# Exploring a minibinder for a putative Microbacterium acetyltransferase

The target is a putative acetyltransferase from Microbacterium.

Target sequence: MWQFRDDDLTDPRSRAFVLEHLADMYRQSPDESVHALDVDALRAPEVRFVTVWRDEEILAVGGYRRTGPQDAELKSMRTAPSVRGQGLGRLLLRHLTDLARAEGITTLWLETGSTADFRAARGLYLSEGYTPCGPFGDYREDPESVFYRRDLTQGSMQAVPGTLEQ

Starting binder: SELHDKLKDFVKKNFPGFSDAGADEIVDLVMKIKNPKDFDELEQPLFEIFVRELGLDPNDPETREMFLDLVLMMIFIAELNGPR

Here is the predicted structure of the unmutated complex.
């Protein structure tokens, strides 16, 4: 059973998951040494960060940042390769949506890539009721970016389970 | 900017040996990293700043491990806080 937890990166396992996936993205060798970082500066009241666990193993991360009284931007959605195609990304997206709605957010925004690497993510967002829009906030038009939004004031009916790829 | 200040505070909290100018310099470069190609171009200048500011041995494997932990976490902070 997957456990969803609010996370402030105090747990070194959460930091290791993040660092490992960033190292992979930036084509660096996995770091086997443990380096303790003081992450207090990462904790911002406008940011909600969630990790997903099965026992002692982290399987996914994601979050949002409140950008206005009723607006937030989804950020940093990642799933472990070992659980790719099992619907975890969709469940995490729904979990973050429920959290955002509970704190009064009525619109969720996101930016993602326009390239083939981001096709699965774009499909997930569209199937979960996100619609294309122009750049928002401080974003500008960019051929490598696409933008989506979702109005959260429409019903909370659950969608059919699916998959998040990354 | 607020993100710049957050990143600078993060650097100086974890590595008090950084001068103000060195912390500004490393933050300015990290904020330019949007993709792996940017990282490939900026990694070496960033590493040189890190080594210079802390007086570390660039050939010690732990030096590169500390450097990567810092920079990758800074990239994550920047990602969480909006467009870069």
């Amino acid at each position: 059973m997957w456990q969803f937890r609010d996370d402030d990166l105090t747990d070194p396992r959460s930091r290791a998951f993040v660092l490992e996936h960033l190292a992979d993205m930036y084509r660096q060798s996995p770091d086997e040494s443990v380096h303790a970082l003081d992450v207090d500066a990462l904790r911002a009241p406008e940011v909600r960060f969630v990790t997903v666990w099965r026992d002692e193993e982290i399987l996914a991360v994601g979050g949002y940042r409140r950008t206005g009284p009723q607006d937030a931007e989804l950020k940093s959605m990642r799933t472990a390769p070992s659980v790719r195609g099992q619907g975890l990304g969709r469940l995490l997206l729904r979990h973050l949506t429920d959290l955002a709605r509970a704190e009064g957010i009525t619109t969720l925004w996101l930016e993602t890539g326009s390239t083939a690497d981001f096709r699965a993510a774009r499909g997930l967002y569209l199937s979960e009721g996100y619609t294309p829009c122009g750049p928002f906030g401080d974003y500008r038009e960019d051929p490598e970016s696409v933008f989506y939004r979702r109005d959260l004031t429409q019903g909370s009916m659950q969608a059919v389970p699916g998959t998040l790829e990354q | 900017s607020e993100l710049h200040d957050k990143l600078k505070d993060f650097v100086k909290k974890n590595f008090p040996g950084f001068s103000d100018a060195g912390a500004d310099e490393i933050v300015d470069l990290v904020m330019k990293i949007k993709n792996p190609k940017d990282f490939d171009e900026l990694e070496q200048p960033l590493f040189e700043i890190f080594v210079r500011e802390l007086g570390l041995d660039p050939n010690d494997p732990e030096t590169r491990e500390m450097f990567l932990d810092l920079v990758l976490m800074m990239i994550f902070i920047a990602e969480l806080n909006g467009p870069r």

Every structure and change in binding described here is a computed prediction, unconfirmed by measurement.

## L72->I

What does L72->I do in the binder's fourth helix? Computed binding goes down. Leucine rests against the target's L22, A23 and Y26, while isoleucine reaches Q28 instead. Branching closer to the backbone probably suits this helical surface less well. The starting design remains the current lead.

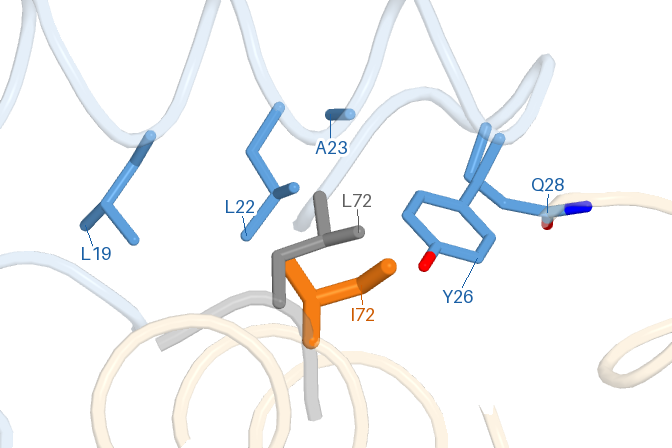
L72->I with target residues L19, L22, A23, Y26 and Q28, showing the old side chain in gray, the new one in orange and the target's residues in blue. In every panel, a dashed line is a polar contact in that particular model; the text follows the consensus of the predictions, so the two can differ.

## P36->Y + F39->N

How does P36->Y + F39->N fare in the third helix? It comes out behind in the prediction. Proline only grazes the target, whereas tyrosine meets its Y26 and hydrogen-bonds to its R27. Asparagine keeps phenylalanine's contact with target Y26 but loses Q28. The lost hydrophobic surface may outweigh the gains, though neither substitution is tested alone.

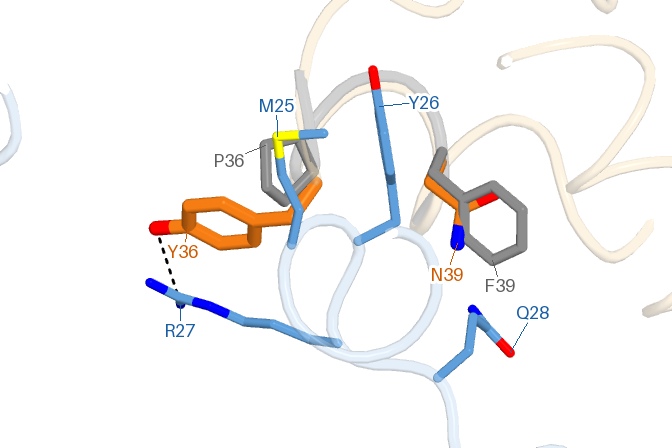
P36->Y + F39->N beside target residues M25, Y26, R27 and Q28.

## N35->W

What follows from N35->W in a binder loop? The predicted effect is negative. Tryptophan lies against the target's L22 and Y26, where asparagine only brushes Y26. However, binder I33 loses target Y26, and binder F39 and L68 lose target Q28. The large ring seems to displace existing packing.

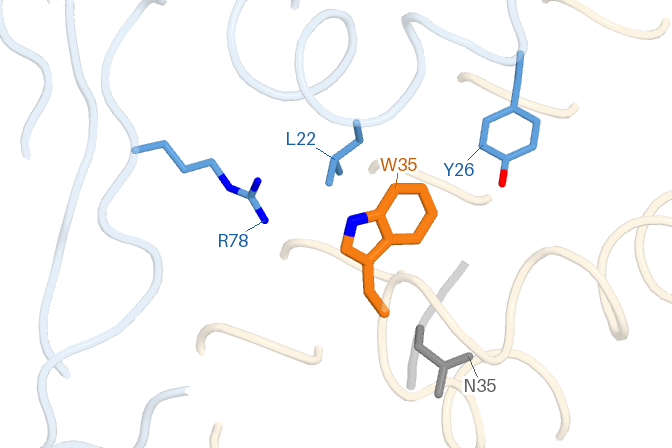
N35->W with target residues L22, Y26 and R78.

## I33->V + L72->A

What happens with I33->V + L72->A, in a loop and the fourth helix? Computed binding drops sharply. Valine scarcely reaches the target's Y26, which isoleucine lies against, and alanine keeps target L22 but gives up A23 and Y26. Both smaller side chains plausibly leave this patch underfilled, but their shares cannot be separated.

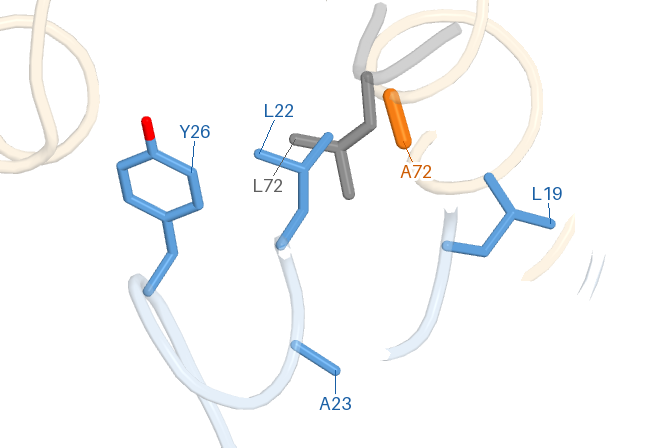
L72->A beside target residues L19, L22, A23 and Y26.

## L68->H

How does the fourth helix take L68->H? The variant falls behind in the prediction. Leucine sits against the target's Q28, which histidine hardly meets, and neighboring binder D69 loses target H35. A flat, polar ring appears to fit here less snugly.

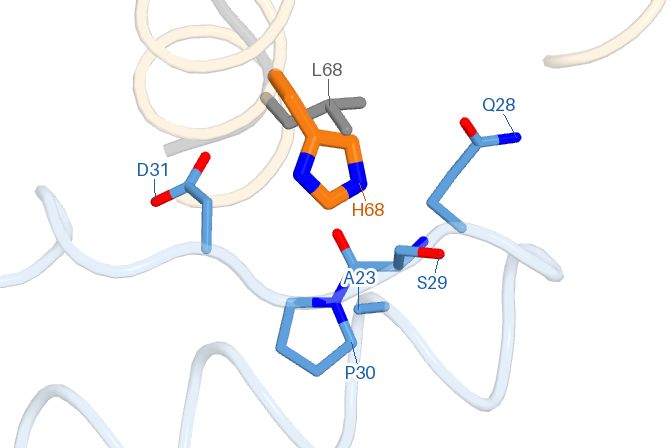
L68->H among target residues A23, Q28, S29, P30 and D31.

## N81->F

What does N81->F do at the end of that helix? Computed binding goes up. Asparagine offers a backbone hydrogen bond to the target's R65, while phenylalanine nestles against target L42, A44, V47 and R65. Binder L80 now supplies a backbone bond to that arginine. Covering a largely hydrophobic patch likely explains the gain, and this variant becomes the current lead.

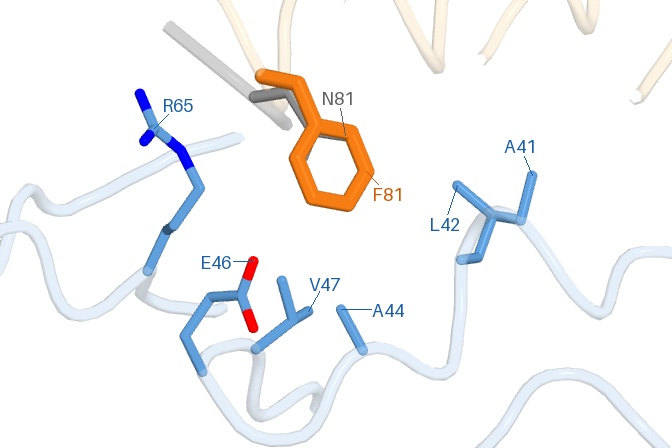
N81->F with target residues A41, L42, A44, E46, V47 and R65.

## N14->I

And N14->I, in the first helix? The predicted effect is negative. Asparagine contacts the target's L37 and D38 and hydrogen-bonds to the D38 backbone. Isoleucine touches only D38, and its side chain cannot form that bond, which is the likely cost.

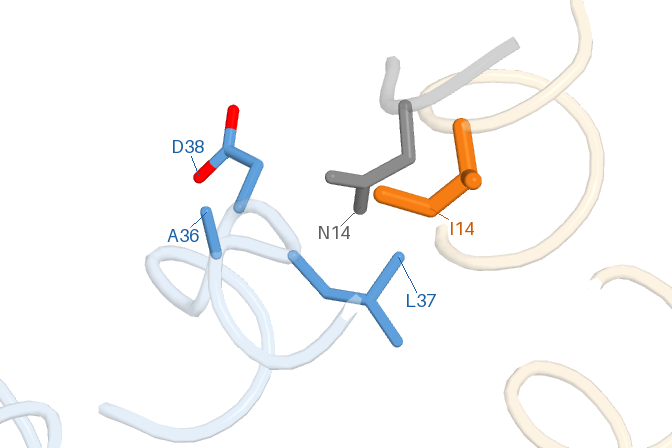
N14->I beside target residues A36, L37 and D38.

## E43->K + M66->K

Where does E43->K + M66->K land? It comes out ahead in the prediction. In the third helix, K43 hydrogen-bonds to the target's Q28, and in the fourth, K66 settles against target H35. The original residues barely reach these partners. Binder E79 also gains a hydrogen bond to target Y26. Either lysine could be responsible, and both join the current lead.

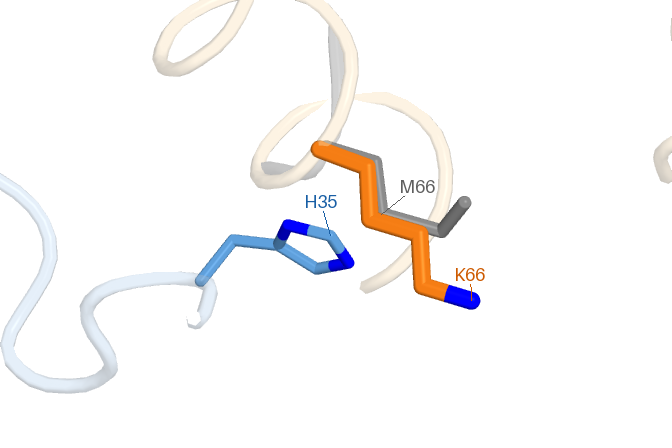
M66->K next to target residue H35.

## F39->Y

What is the effect of F39->Y in the third helix? Computed binding goes down. Both rings lie against the target's Y26 and Q28, but the hydrogen bonds from binder K43 to target Q28 and binder E79 to target Y26 disappear. The added hydroxyl may disturb these polar pairings.

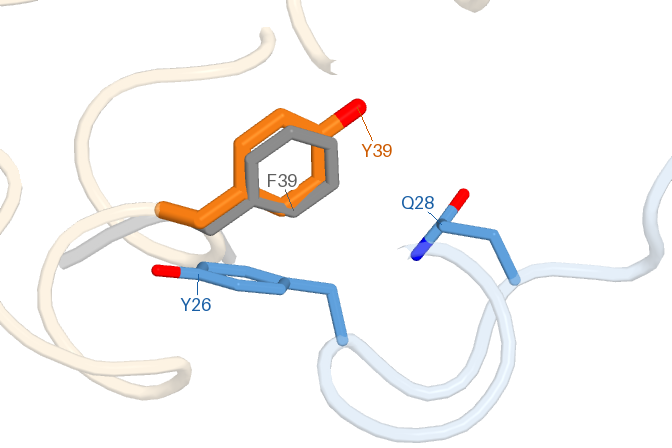
F39->Y with target residues Y26 and Q28.

## K66->A

What comes of K66->A in the fourth helix? Predicted binding is about the same. Alanine still contacts the target's H35, so lysine's length and charge seem dispensable. That hints that K43 mattered more in the earlier pair, without establishing it. The current lead keeps K66.

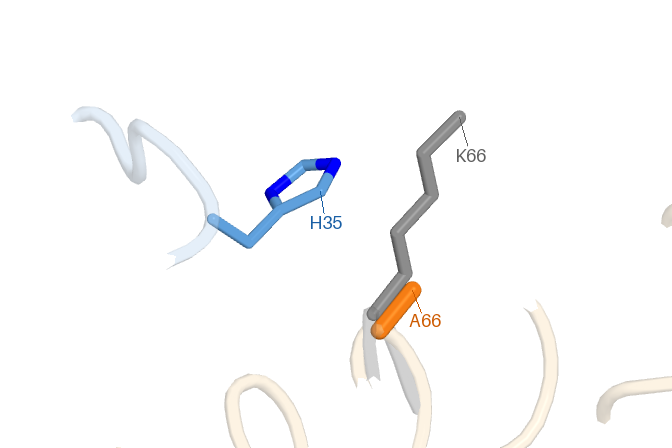
K66->A next to target residue H35.

## K6->I

How does K6->I play out in the first helix? Computed binding rises sharply. Lysine touches the target's A41 and hydrogen-bonds to its backbone, while isoleucine only skims it. Nearby, binder F10 leaves target A41 for L37 and D38. Isoleucine may help that ring settle, but the contacts do not explain so large a gain. This becomes the current lead.

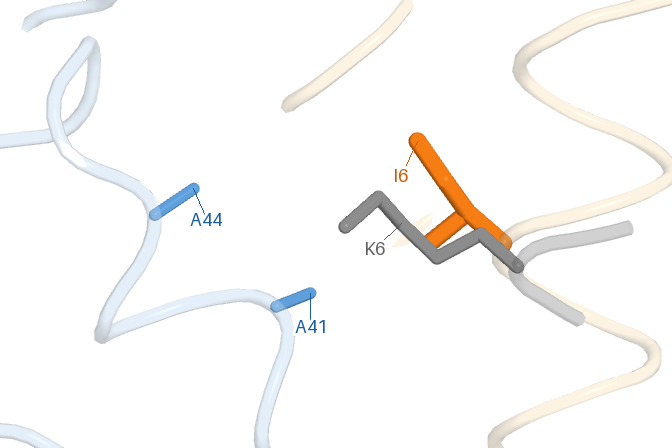
K6->I beside target residues A41 and A44.

## I77->A + P83->A

What about I77->A + P83->A, in the fourth helix and the tail? The predicted effect is strongly negative. Position 77 loses the target's V39, and position 83 loses target D138 and Y139. The binder shifts, with its F10 leaving target L37 and D38. One or both original side chains probably help hold its orientation.

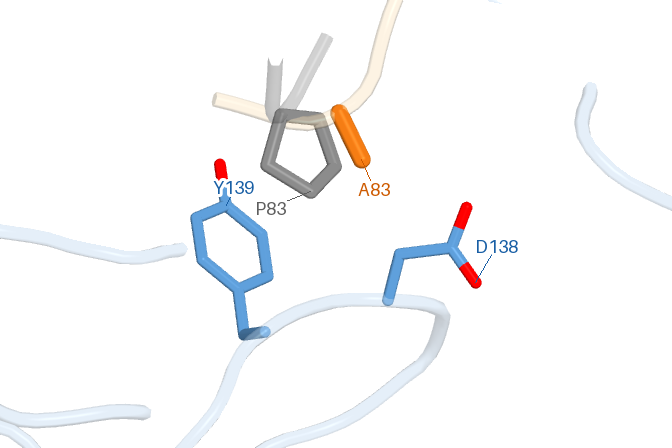
P83->A with target residues D138 and Y139.

## E79->R + R84->Q

How does E79->R + R84->Q compare? It is roughly level in the prediction. In the fourth helix, arginine gives up glutamate's hydrogen bond to target Y26 and salt bridge to target R78, but meets target M25 and keeps the backbone bond to target K75. The binder's last residue loses only a faint touch on target Y26. New packing may offset the losses, and the current lead stands.

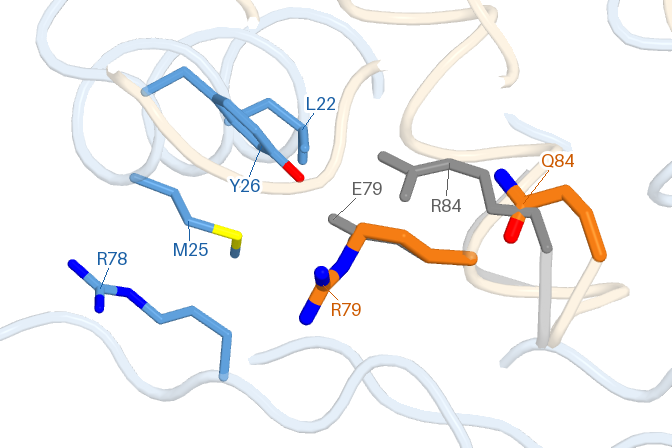
E79->R + R84->Q with target residues L22, M25, Y26 and R78.

## E79->W

What does E79->W do at the same site? Computed binding falls steeply. Tryptophan keeps the backbone bond to target K75 and presses against target K75, S76 and M77, losing the links to Y26 and R78. The arginine variant lost those too without a net predicted cost, so the ring's rigid bulk is the likelier problem.

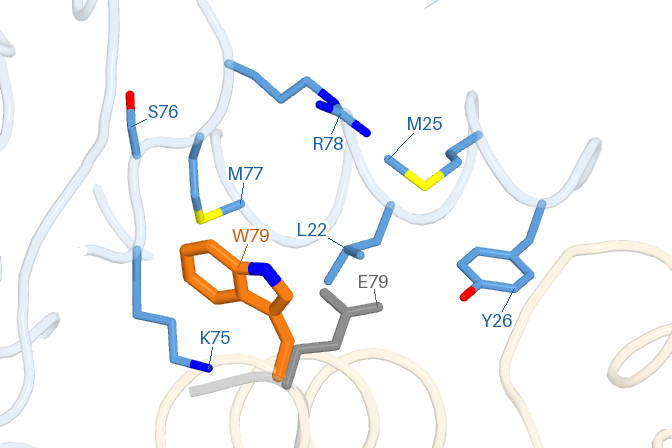
E79->W among target residues L22, M25, Y26, K75, S76, M77 and R78.

## E62->L + L80->F

What results from E62->L + L80->F, both in the fourth helix? The predicted effect is about neutral. Position 62 touches the target's H35 either way. F80 retains target L42 and K75 and adds V47, F49 and G63, but loses the backbone bond to target R65. Broader contact brings no net predicted gain, and neither substitution is kept.

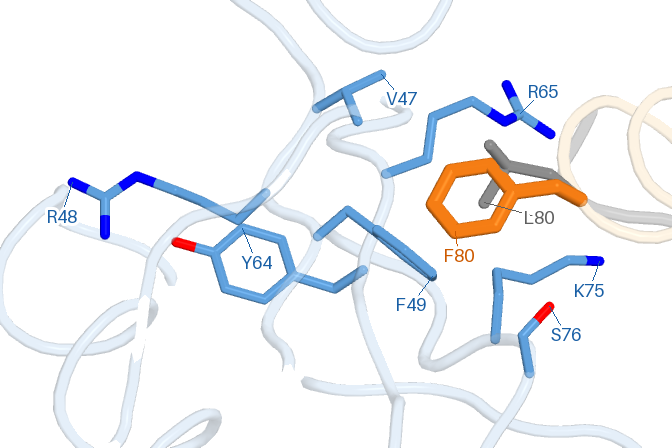
L80->F with target residues V47, R48, F49, Y64, R65, K75 and S76.

## F39->L

How does the third helix respond to F39->L? Computed binding holds about steady. Leucine covers the target's Y26 and Q28 as phenylalanine does, although binder E79 loses its salt bridge to target R78. Given the asparagine and tyrosine variants, being nonpolar seems to matter more here than being aromatic. F39 stays.

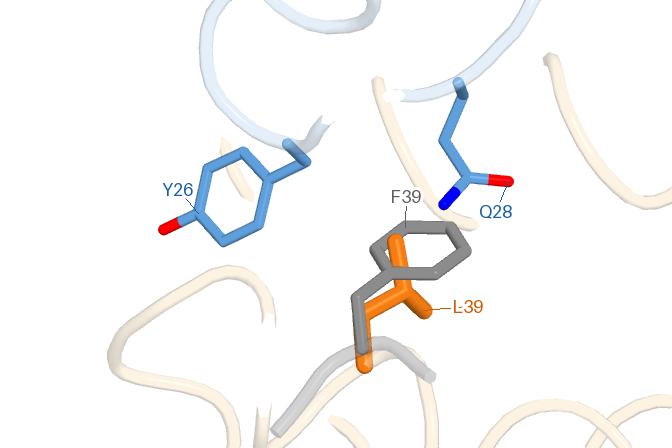
F39->L with target residues Y26 and Q28.

## F10->I + E65->W

What happens with F10->I + E65->W, in the first and fourth helices? The pair finishes far behind in the prediction. Isoleucine keeps target V39 but loses L37 and D38. Tryptophan removes a like-charge pairing with target D31, hydrogen-bonds to it, and trades target H35 for S29, P30 and S33. Losing the F10 ring is a plausible cause, but tryptophan could also contribute.

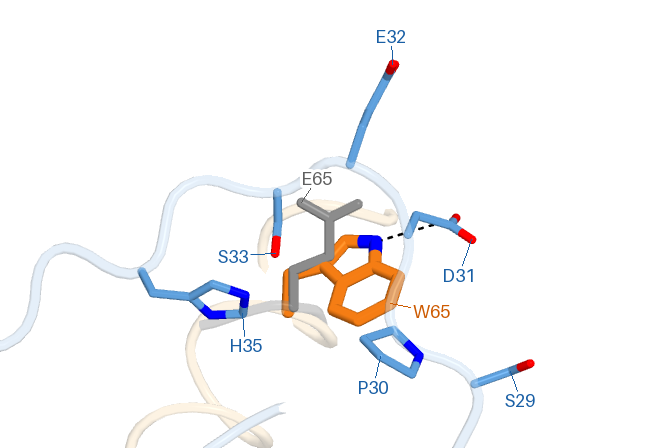
E65->W beside target residues S29, P30, D31, E32, S33 and H35.

## K66->R

What does K66->R change in the fourth helix? Predicted binding is essentially unchanged. Arginine rests on the target's H35, as lysine and alanine do, suggesting a tolerant position. The current lead is retained.

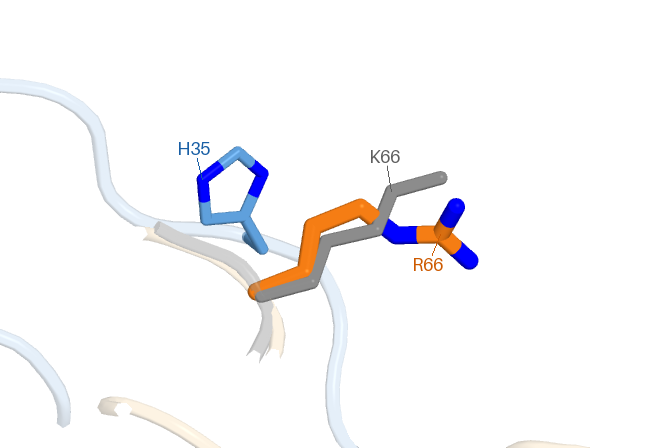
K66->R next to target residue H35.

## The resulting design

The best design carries K6->I + E43->K + M66->K + N81->F. It comes out far ahead of the start in the prediction, with a confidently modelled interface.

Final binder: SELHDILKDFVKKNFPGFSDAGADEIVDLVMKIKNPKDFDELKQPLFEIFVRELGLDPNDPETREKFLDLVLMMIFIAELFGPR

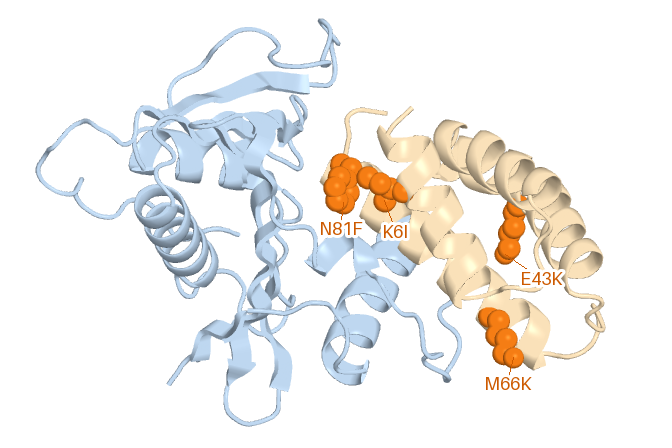
The whole final complex, with the target in pale blue, the binder in pale orange and the side chains that differ from the start as orange spheres.

## What this target wants from a binder

The predictions favor a well-fitted hydrophobic face on the fourth helix. Binder L72 covers target L22 and A23, and binder F81 lies against target V47 and R65. Between them, binder M73 and F76 make broad contacts, though neither was varied. Around target Y26 and Q28, the preference is for leucine at binder position 68, phenylalanine or leucine at 39, and probably a hydrogen-bonding lysine at 43.

In the first helix, the predictions favor isoleucine over lysine at 6, and asparagine at 14 to bond with the backbone of target D38. Binder F10, I33, I77 and P83 look worth keeping, although each was changed only in a pair. Position 66 accepts lysine, arginine or alanine.

The predictions argue against tryptophan at binder positions 35 and 79, tyrosine at 39, histidine at 68, and isoleucine at 14 or 72. Extra bulk appears to pay when it covers an open hydrophobic patch and leaves neighboring interactions intact.